We start with a nanobody modeled against 5-carboxymethyl-2-hydroxymuconate isomerase from Gammaproteobacteria incertae sedis, sitting across a helical face of the enzyme. Every complex here is a computer model, and every binding outcome is a prediction drawn from those models.

Here is the target: MPHLIVEYASDALTAEQIESLLNVVHTAAAATALFDQSHIRVRAIPVEHYLVGGERKPFLHVRCHIHAGRTPEQKGLLSETVLVAVRDEGLPVAVVTVEVVDMDRSSYAKHSH

And here is the starting binder: DVQLVESGGGVVQPGGSLRLSCVASGYISDVLLVGWYRQAPGKEREKVAHILLRGGMMYADSAKGRFTISRDESKNTVYLQMNSLRPEDTAAYYCRAYLRGEEDGYWGQGTLVTVSS

The two are predicted to dock like this:
Amino acid sequence: MPHLIVEYASDALTAEQIESLLNVVHTAAAATALFDQSHIRVRAIPVEHYLVGGERKPFLHVRCHIHAGRTPEQKGLLSETVLVAVRDEGLPVAVVTVEVVDMDRSSYAKHSH
Amino acid sequence: DVQLVESGGGVVQPGGSLRLSCVASGYISDVLLVGWYRQAPGKEREKVAHILLRGGMMYADSAKGRFTISRDESKNTVYLQMNSLRPEDTAAYYCRAYLRGEEDGYWGQGTLVTVSS
């Protein structure tokens, strides 16, 4: 774990921009040294119906799901690093946001082959 | 406030190398990361590399394998080692420091790199 989920305005970005963005988000999370790099999971979800400030403004949001127990400083490092990395891609979106969401360790299950 | 001074730019032949320096001063205790950016004539400014204060590094695709970002904490200096330079690397190079809790970063004034025969 973590799971890094990019939600984005589907009509604003090309497939090539999204593929590049997945690598950018992975690399930014890895650079924080908070995680085993092999455990970082990144994916993108296109969103067809959206409003920002009551208008159809293109957006991009990264939700970072991590195990609970990190300090506020560590969570801020993650969200701010991802934000800078994504913003520097210069994507045609009006707003970029990043949040960190704690997951309950006792309710998380995983199976790997 | 953070103040950044770039140096090390110049004219170099294709295949050559340059080492850029970015010296930081002022209120630097809250720096999240330092980045190198470049702007070729008529183009948008683009990222080249980032280094987190704790040492993590990120590179643009155009820089991978040729450029190395590094930091000397004792001198408050971030370096960009540029090898195997090409004419398309010609640009003004800027460093930028991002502080924790601030939306925008601080820019240096830039150093010019020209790659030509």
């Amino acid at each position: 774990m973590p799971h890094l989920i990019v939600e984005y305005a589907s009509d604003a970005l090309t497939a090539e921009q999204i593929e590049s963005l997945l690598n950018v988000v992975h690399t930014a999370a890895a650079a924080t040294a908070l995680f085993d790099q092999s455990h970082i999971r990144v994916r993108a979800i296109p969103v067809e119906h959206y409003l920002v400030g009551g208008e159809r403004k293109p957006f991009l949001h990264v939700r970072c799901h991590i195990h609970a127990g990190r300090t506020p400083e560590q969570k801020g490092l993650l969200s701010e690093t991802v934000l800078v990395a994504v913003r520097d891609e210069g994507l045609p979106v009006a707003v970029v946001t990043v949040e960190v969401v704690d997951m309950d360790r006792s309710s998380y299950a995983k199976h790997s082959h | 406030d953070v103040q950044l001074v770039e140096s090390g730019g110049g004219v170099v032949q294709p295949g050559g190398s340059l080492r850029l320096s970015c010296v930081a001063s002022g209120y630097i205790s809250d720096v999240l990361l330092v980045g190198w950016y470049r702007q070729a004539p008529g183009k948008e400014r683009e990222k080249v590399a980032h280094i987190l204060l704790r040492g993590g590094m990120m590179y643009a695709d155009s820089a991978k394998g040729r450029f190395t970002i590094s930091r000397d904490e004792s001198k408050n200096t971030v370096y960009l080692q540029m090898n195997s330079l090409r004419p398309e690397d010609t640009a003004a190079y800027y460093c930028r420091a991002y502080l924790r809790g601030e939306e925008d970063g601080y820019w240096g004034q830039g150093t010019l790199v020209t790659v030509s025969s």

Numbering runs sequentially along each chain and follows no antibody scheme. The binder's CDR2 lays Leu52 and Met58 over a patch of small target residues around Thr27 and Ala31. In CDR1, Leu32 rests on the target's Glu80 and Leu33 on its Val84. The binder's Tyr37, His50 and Tyr98 all hydrogen-bond to the target's Asp88. Three salt bridges join binder to target: Lys47 to Glu89, Arg100 to Glu80, and Asp104 to Arg87. Each candidate is compared with the template, meaning the best design so far.

The first candidate is Leu52→Ile + Asp104→Glu, and the predicted binding verdict is greatly improved. In CDR2, Leu52 touches the target's Ala31, Thr32 and Thr81, whereas Ile52 covers Thr27, Ala28 and Ala31. In CDR3, the longer Glu104 keeps the salt bridge to Arg87. The binder's Leu32 and Leu33 gain contacts along the Val84 helix, though His50 lets go of Asp88. Better nonpolar seating may explain the gain, but neither edit can claim it alone. This becomes the template.

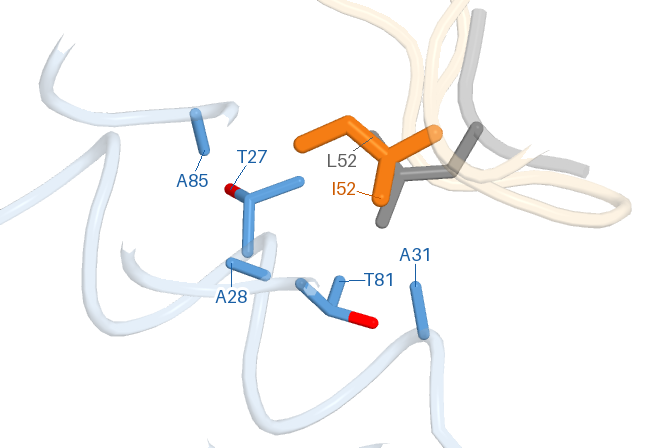
Leu52→Ile near the target's Thr27, Ala28 and Ala31, with the old side chain gray, the new one orange and target residues blue. Throughout, dashed lines are the polar contacts of just the one model drawn; the description keeps to bonds found in a majority of the models.

For the Leu33→Ile + Gly101→Ser variant, binding probably deteriorates sharply. In the template, Leu33 lies against the target's Val84, Ala85 and Asp88, and the backbone of Gly101 hydrogen-bonds to Glu80. The candidate cannot be placed reliably, so we have no new contacts to inspect. Isoleucine's branching or the loss of a flexible glycine could be responsible.

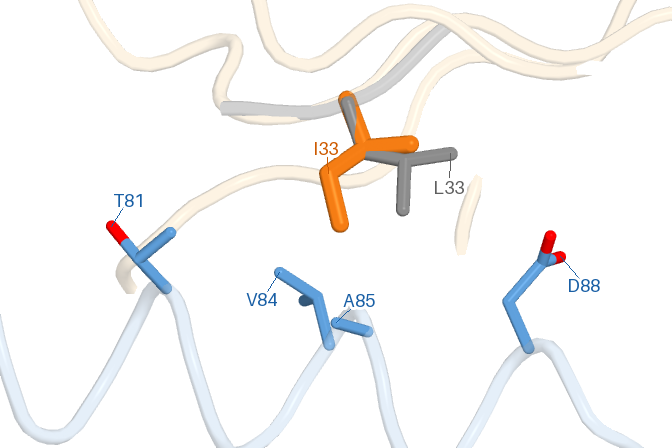
Leu33→Ile overlaid beside the target's Val84, Ala85 and Asp88.

For this binder, Leu32→Phe + Glu103→Trp is predicted to hinder binding. Phe32 keeps the target's Glu80 but gives up Val84, while Trp103 retains a backbone hydrogen bond to Arg87 and adds contact with Leu83. The whole binder shifts, pulling its Leu33 off Ala85 and Asp88. The added bulk seems to disturb the seating, so the template stays.

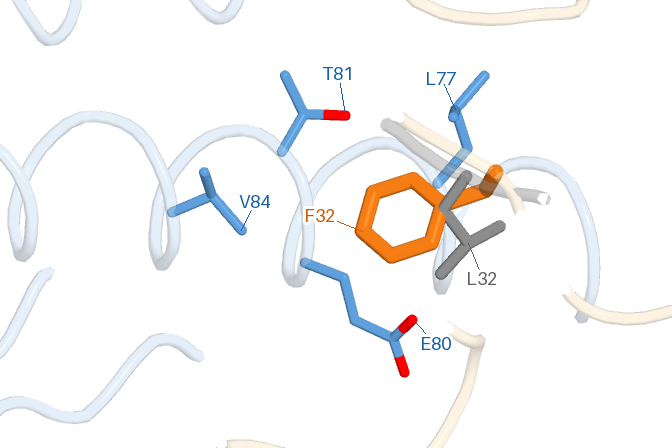
Leu32→Phe near the target's Glu80 and Val84.

What we model next is Arg96→Thr + Arg100→Pro, and it appears to impair binding severely. Arg96 only grazes the target's Asp88, and Thr96 finds no lasting partner. Arg100 has more to lose: salt bridges to Glu73 and Glu80, and packing against Leu77. Pro100 merely brushes Ala31 in a displaced pose. Removing two positive charges plausibly suits this acidic surface poorly.

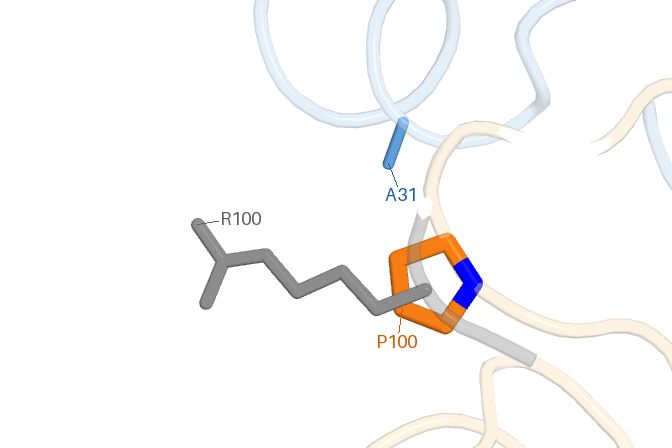
Arg100→Pro with the target's Ala31.

Versus the template, Tyr98→Glu + Glu103→Lys is expected to bind far worse. Tyr98 covers the target's Val84 and hydrogen-bonds to Asp88, while Glu103 holds Arg87 through its backbone. No dependable arrangement emerges for the candidate. In the old pose, each edit would put like charges near one another, Glu98 by Asp88 and Lys103 by Arg87, which may be the trouble.

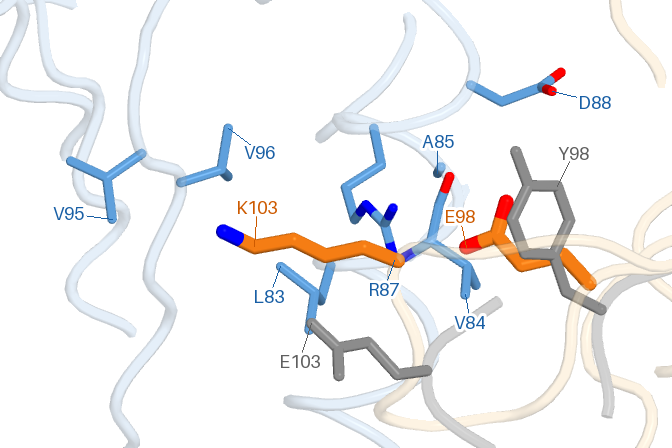
Tyr98→Glu + Glu103→Lys overlaid near the target's Val84, Arg87 and Asp88.

With Arg96→Gln + Tyr98→Asn, the predicted verdict is much worsened. Again the model settles on no trustworthy placement. Both new side chains can form hydrogen bonds, but Gln96 lacks a positive charge to offer the target's Asp88, and Asn98 lacks a ring to cover Val84. Polarity alone does not seem to be enough here.

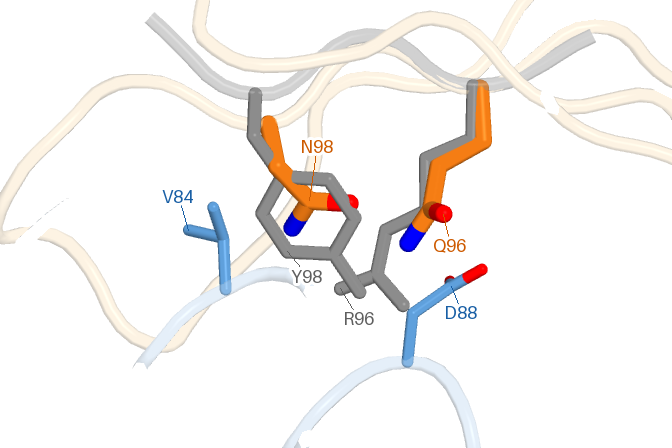
Arg96→Gln + Tyr98→Asn overlaid near the target's Val84 and Asp88.

For the CDR2 variant Leu53→Tyr + Gly56→Ser, binding probably remains about the same. Leu53 spans two target helices, touching Ala31, Thr32, Leu77 and Thr81; Tyr53 keeps only Ala31 and Leu77. Gly56 skims the surface, and Ser56 makes no consistent contact. The binder's Tyr98 also loses its hydrogen bond to Asp88. The contacts don't explain why these losses cost so little, and we keep the template.

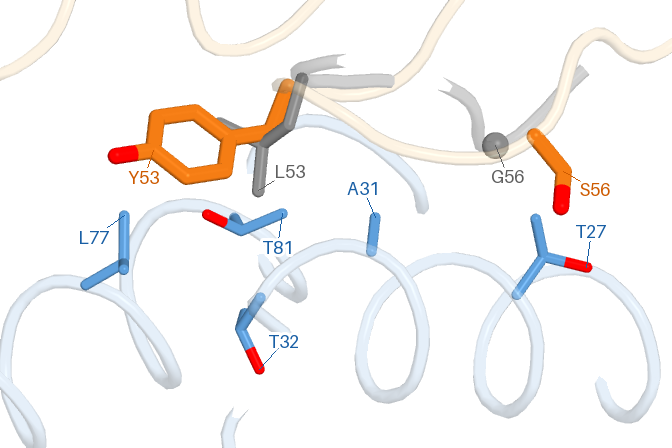
Leu53→Tyr + Gly56→Ser near the target's Thr27, Ala31, Thr32, Leu77 and Thr81.

For this binder, Gly56→Met + Glu103→Pro is predicted to help binding. Where glycine hardly reaches the target's Thr27 and Ala31, Met56 settles onto both, a natural match of a flexible nonpolar chain to exposed methyl groups. Pro103 preserves the backbone hydrogen bond to Arg87 and may stiffen CDR3. The binder's His50 also regains Asp88. We carry both edits forward as the new template.

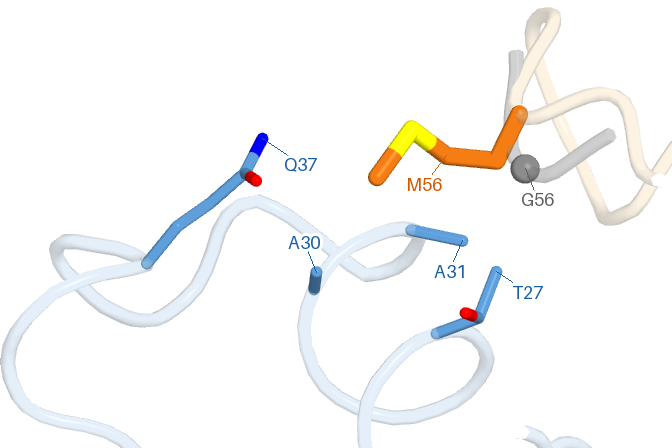
Gly56→Met beside the target's Thr27, Ala30 and Ala31.

Now we model Leu53→Lys + Arg100→Asn, which appears to weaken binding drastically. The candidate has no convincing docked position. Lysine would bring a charge into the largely nonpolar space between the target's Ala31 and Leu77, and asparagine cannot reproduce arginine's salt bridges to Glu73 and Glu80. Either could account for the result.

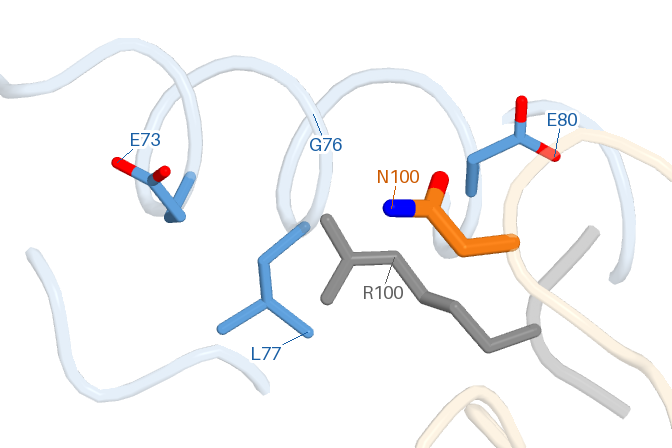
Arg100→Asn near the target's Glu73, Leu77 and Glu80.

Against the template, Gly55→Asp + Tyr98→Trp is expected to bind better. Position 55 makes no sustained contact with either side chain. Trp98 keeps tyrosine's packing on the target's Val84 and its hydrogen bond to Asp88, and the larger ring also reaches Arg87. The binder's His50 loses Asp88 again. The ring is the more visible explanation, though an indirect effect of Asp55 remains possible. Both edits enter the template.

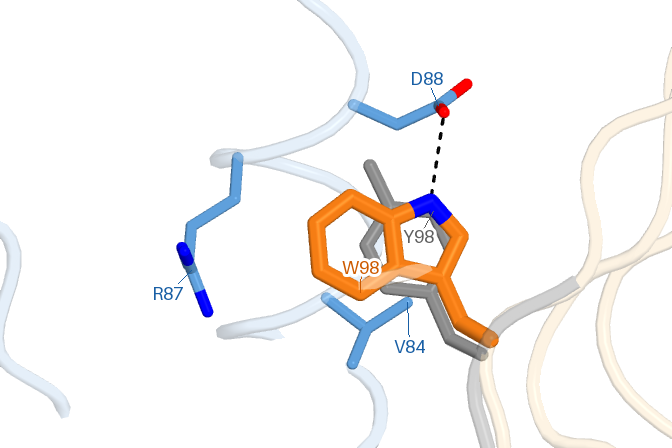
Tyr98→Trp with the target's Val84, Arg87 and Asp88.

The predicted verdict on Leu32→Phe + Gly101→Arg is worsened binding. This time Phe32 holds both of leucine's partners, the target's Glu80 and Val84. Gly101 lightly touches Glu80, but Arg101 finds no stable contact despite its complementary charge. Meanwhile the binder's Arg100 stops lying against Leu77 and Glu80, suggesting that added bulk nearby unsettles it.

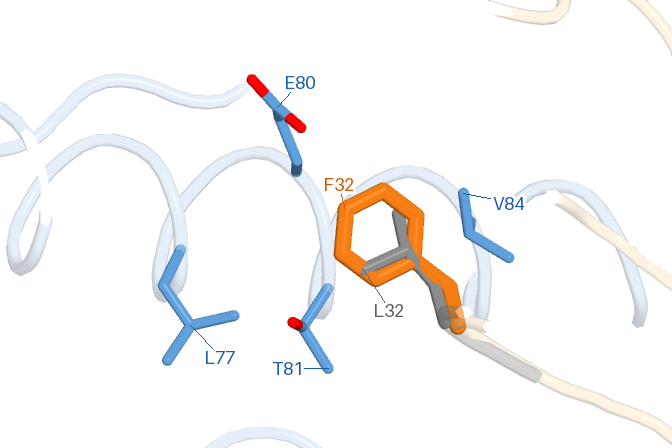
Leu32→Phe among the target's Leu77, Glu80, Thr81 and Val84.

For the Met56→Glu + Trp98→Tyr variant, binding probably deteriorates. Met56 covers the target's Thr27, Ala30 and Ala31, while Glu56 touches only Ala31, as we might expect of a charged group on a methyl-rich patch. Tyr98 still hydrogen-bonds to Asp88 but no longer reaches Arg87. Both edits give up packing, so we cannot divide the cost between them.

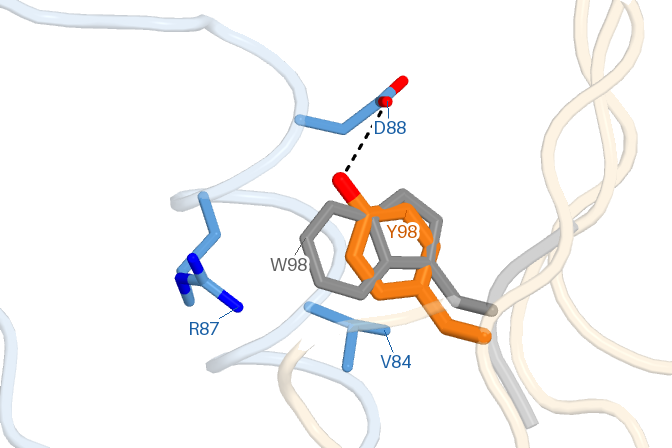
Trp98→Tyr beside the target's Val84, Arg87 and Asp88.

In this binder, Trp98→Tyr + Gly101→Glu is predicted to hinder binding. Tyrosine again gives up the target's Arg87. Glu101 makes a backbone hydrogen bond to Glu80, but also brings a negative charge near that acid. Two returns to tyrosine now point the same way, which supports tryptophan, although each comes with a second edit.

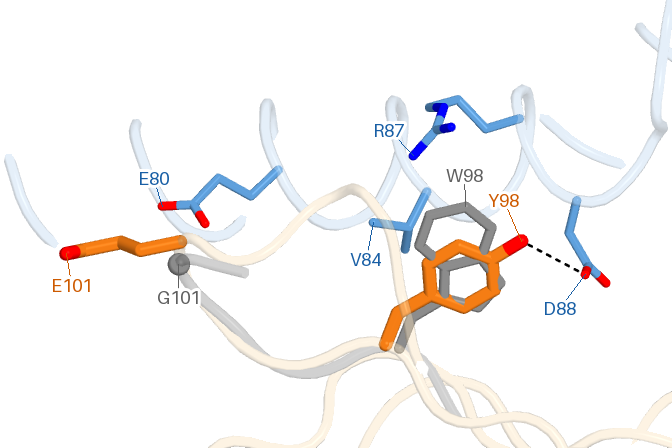
Trp98→Tyr + Gly101→Glu near the target's Glu80, Val84, Arg87 and Asp88.

What is modeled here is Ile52→Asp + Met56→Gln, and it appears to impair binding. Asp52 only brushes the target's Thr27 and Ala31, where isoleucine sits snugly. Gln56 touches Thr27 and hydrogen-bonds to its backbone, but leaves both alanines. The binder's Leu53 also loses Thr32 and Leu77. One new hydrogen bond apparently cannot pay for so much lost nonpolar contact.

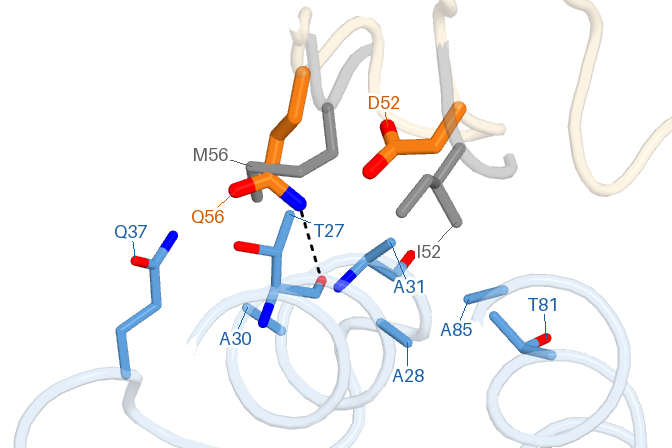
Ile52→Asp + Met56→Gln near the target's Thr27, Ala28, Ala30 and Ala31.

Compared with the template, Leu33→Trp + Ile52→Tyr is expected to bind much worse. Tyr52 keeps isoleucine's partners and adds the target's Ala85, but Trp33 loses Val84 and Ala85, retaining only Asp88. The binder's Leu53 comes off Leu77, and its Met58 off Val24. Two large rings are probably too much for a space that compact side chains already fill.

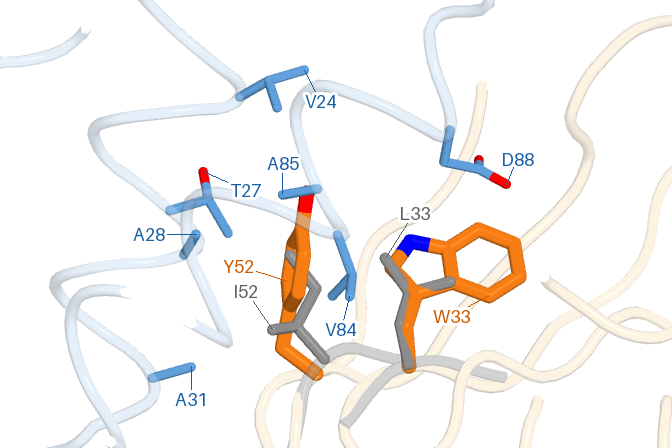
Leu33→Trp + Ile52→Tyr near the target's Thr27, Ala31, Val84, Ala85 and Asp88.

For Leu32→Tyr + Met58→Ile, the computed verdict is worsened binding. Tyr32 keeps leucine's contacts and adds a hydrogen bond to the target's Glu80, but the binder's Arg100 loses both its packing and its salt bridge there. Tyrosine may be competing for the same acid. In CDR2, the shorter Ile58 holds Val24 and Thr27 but misses Asn23, which methionine reaches.

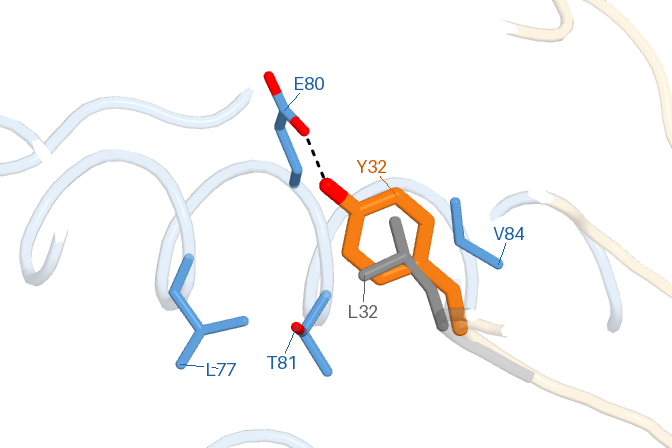
Leu32→Tyr beside the target's Leu77, Glu80 and Val84.

For the Arg100→Leu + Glu104→Tyr variant, binding probably falls steeply. Leu100 still touches the target's Glu80, but cannot pair with its charge and loses Leu77. Tyr104 scarcely meets Arg87, where glutamate forms a salt bridge. Both of these CDR3 charge pairs vanish together, and the uncharged replacements seem to offer little in return.

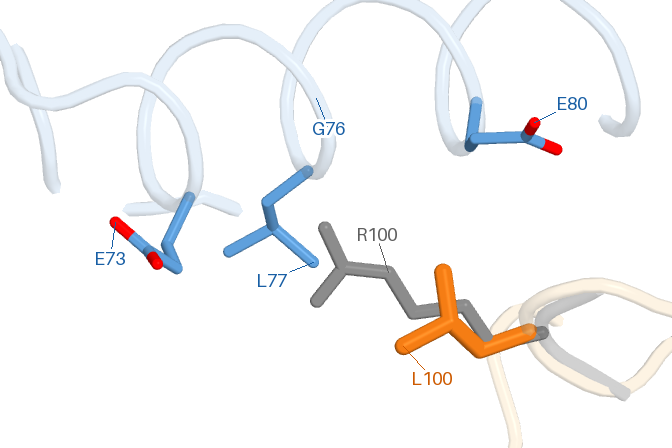
Arg100→Leu near the target's Glu73, Leu77 and Glu80.

For this binder, Leu33→Ile + Pro103→Tyr is predicted to hinder binding. Ile33 stays on the target's Val84 and Ala85 but loses Asp88. Tyr103 makes the same backbone hydrogen bond to Arg87 as proline and adds nothing further. The visible change is small, so the explanation may also involve loop shape, which these contacts don't reveal.

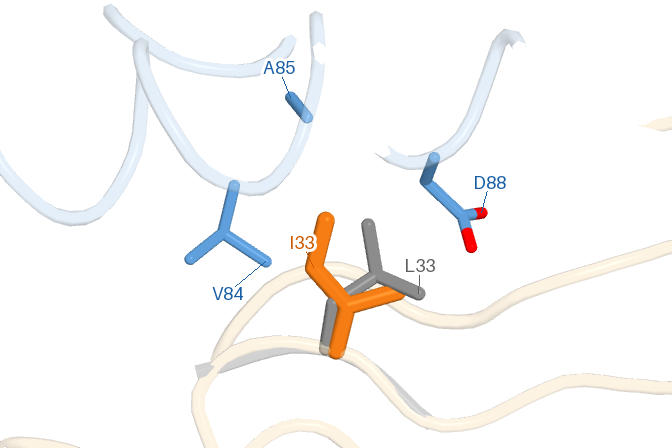
Leu33→Ile with the target's Val84, Ala85 and Asp88.

We turn to Leu32→Pro + Arg96→Leu, which appears in the model to impair binding severely. In the template, Leu32 rests on the target's Glu80 and Val84, and Arg96 now forms a salt bridge with Asp88. The candidate yields no credible complex. Proline could distort CDR1, and leucine removes a charge partner for Asp88.

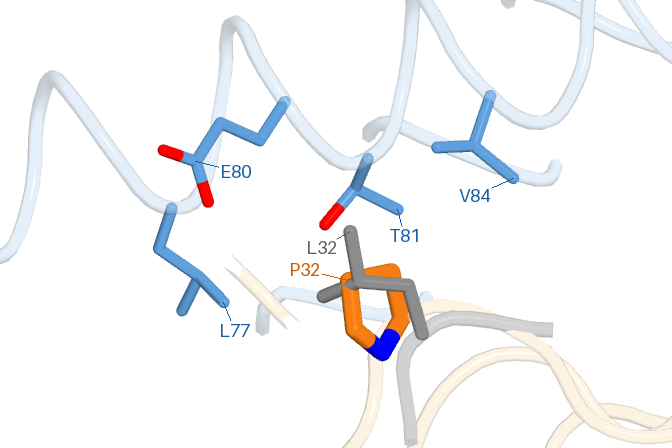
Leu32→Pro overlaid near the target's Glu80 and Val84.

The best design overall is therefore the template carrying Leu52→Ile + Gly55→Asp + Gly56→Met + Tyr98→Trp + Glu103→Pro + Asp104→Glu. Its interface is modeled with confidence, and it is predicted to bind far better than the start.

Here is its sequence: DVQLVESGGGVVQPGGSLRLSCVASGYISDVLLVGWYRQAPGKEREKVAHIILRDMMMYADSAKGRFTISRDESKNTVYLQMNSLRPEDTAAYYCRAWLRGEPEGYWGQGTLVTVSS

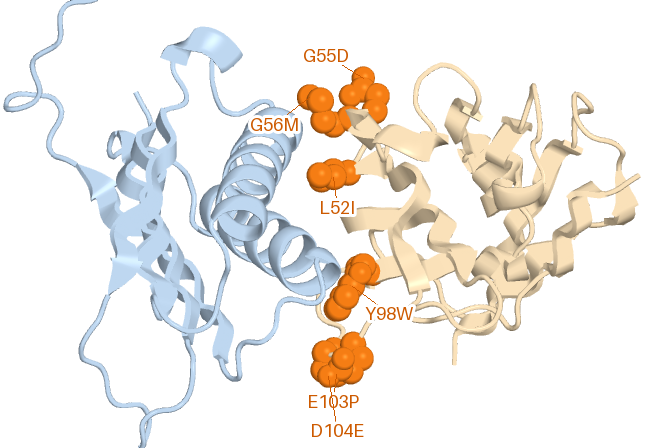
The whole final complex, with the target pale blue, the binder pale orange and side chains that differ from the start as orange spheres.

So what does this target want? Remembering that the edits all come in pairs, the predictions favor nonpolar side chains of moderate size across its two helices. In the binder, that means Ile52, Met56 and Met58 over the target's Asn23 to Ala31 stretch, Leu53 reaching across to Leu77, and Leu32 and Leu33 around Val84. At binder position 98 they favor a large aromatic that can donate a hydrogen bond, with tryptophan covering Val84, Arg87 and Asp88.

Around that core, they favor complementary charges: the binder's Arg100 against Glu80, Arg96 and Lys47 against Asp88 and Glu89, and Glu104 against Arg87. The binder's Tyr37 adds a hydrogen bond to Asp88. Position 103 holds Arg87 through its backbone, which proline preserves, and position 101 looks safest as glycine.

The predictions argue against extra bulk at binder positions 32, 33 and 52, charged side chains on the nonpolar patch, and removing the arginines or the ring from CDR3. A new contact seems to be worth having only when its neighbors stay seated.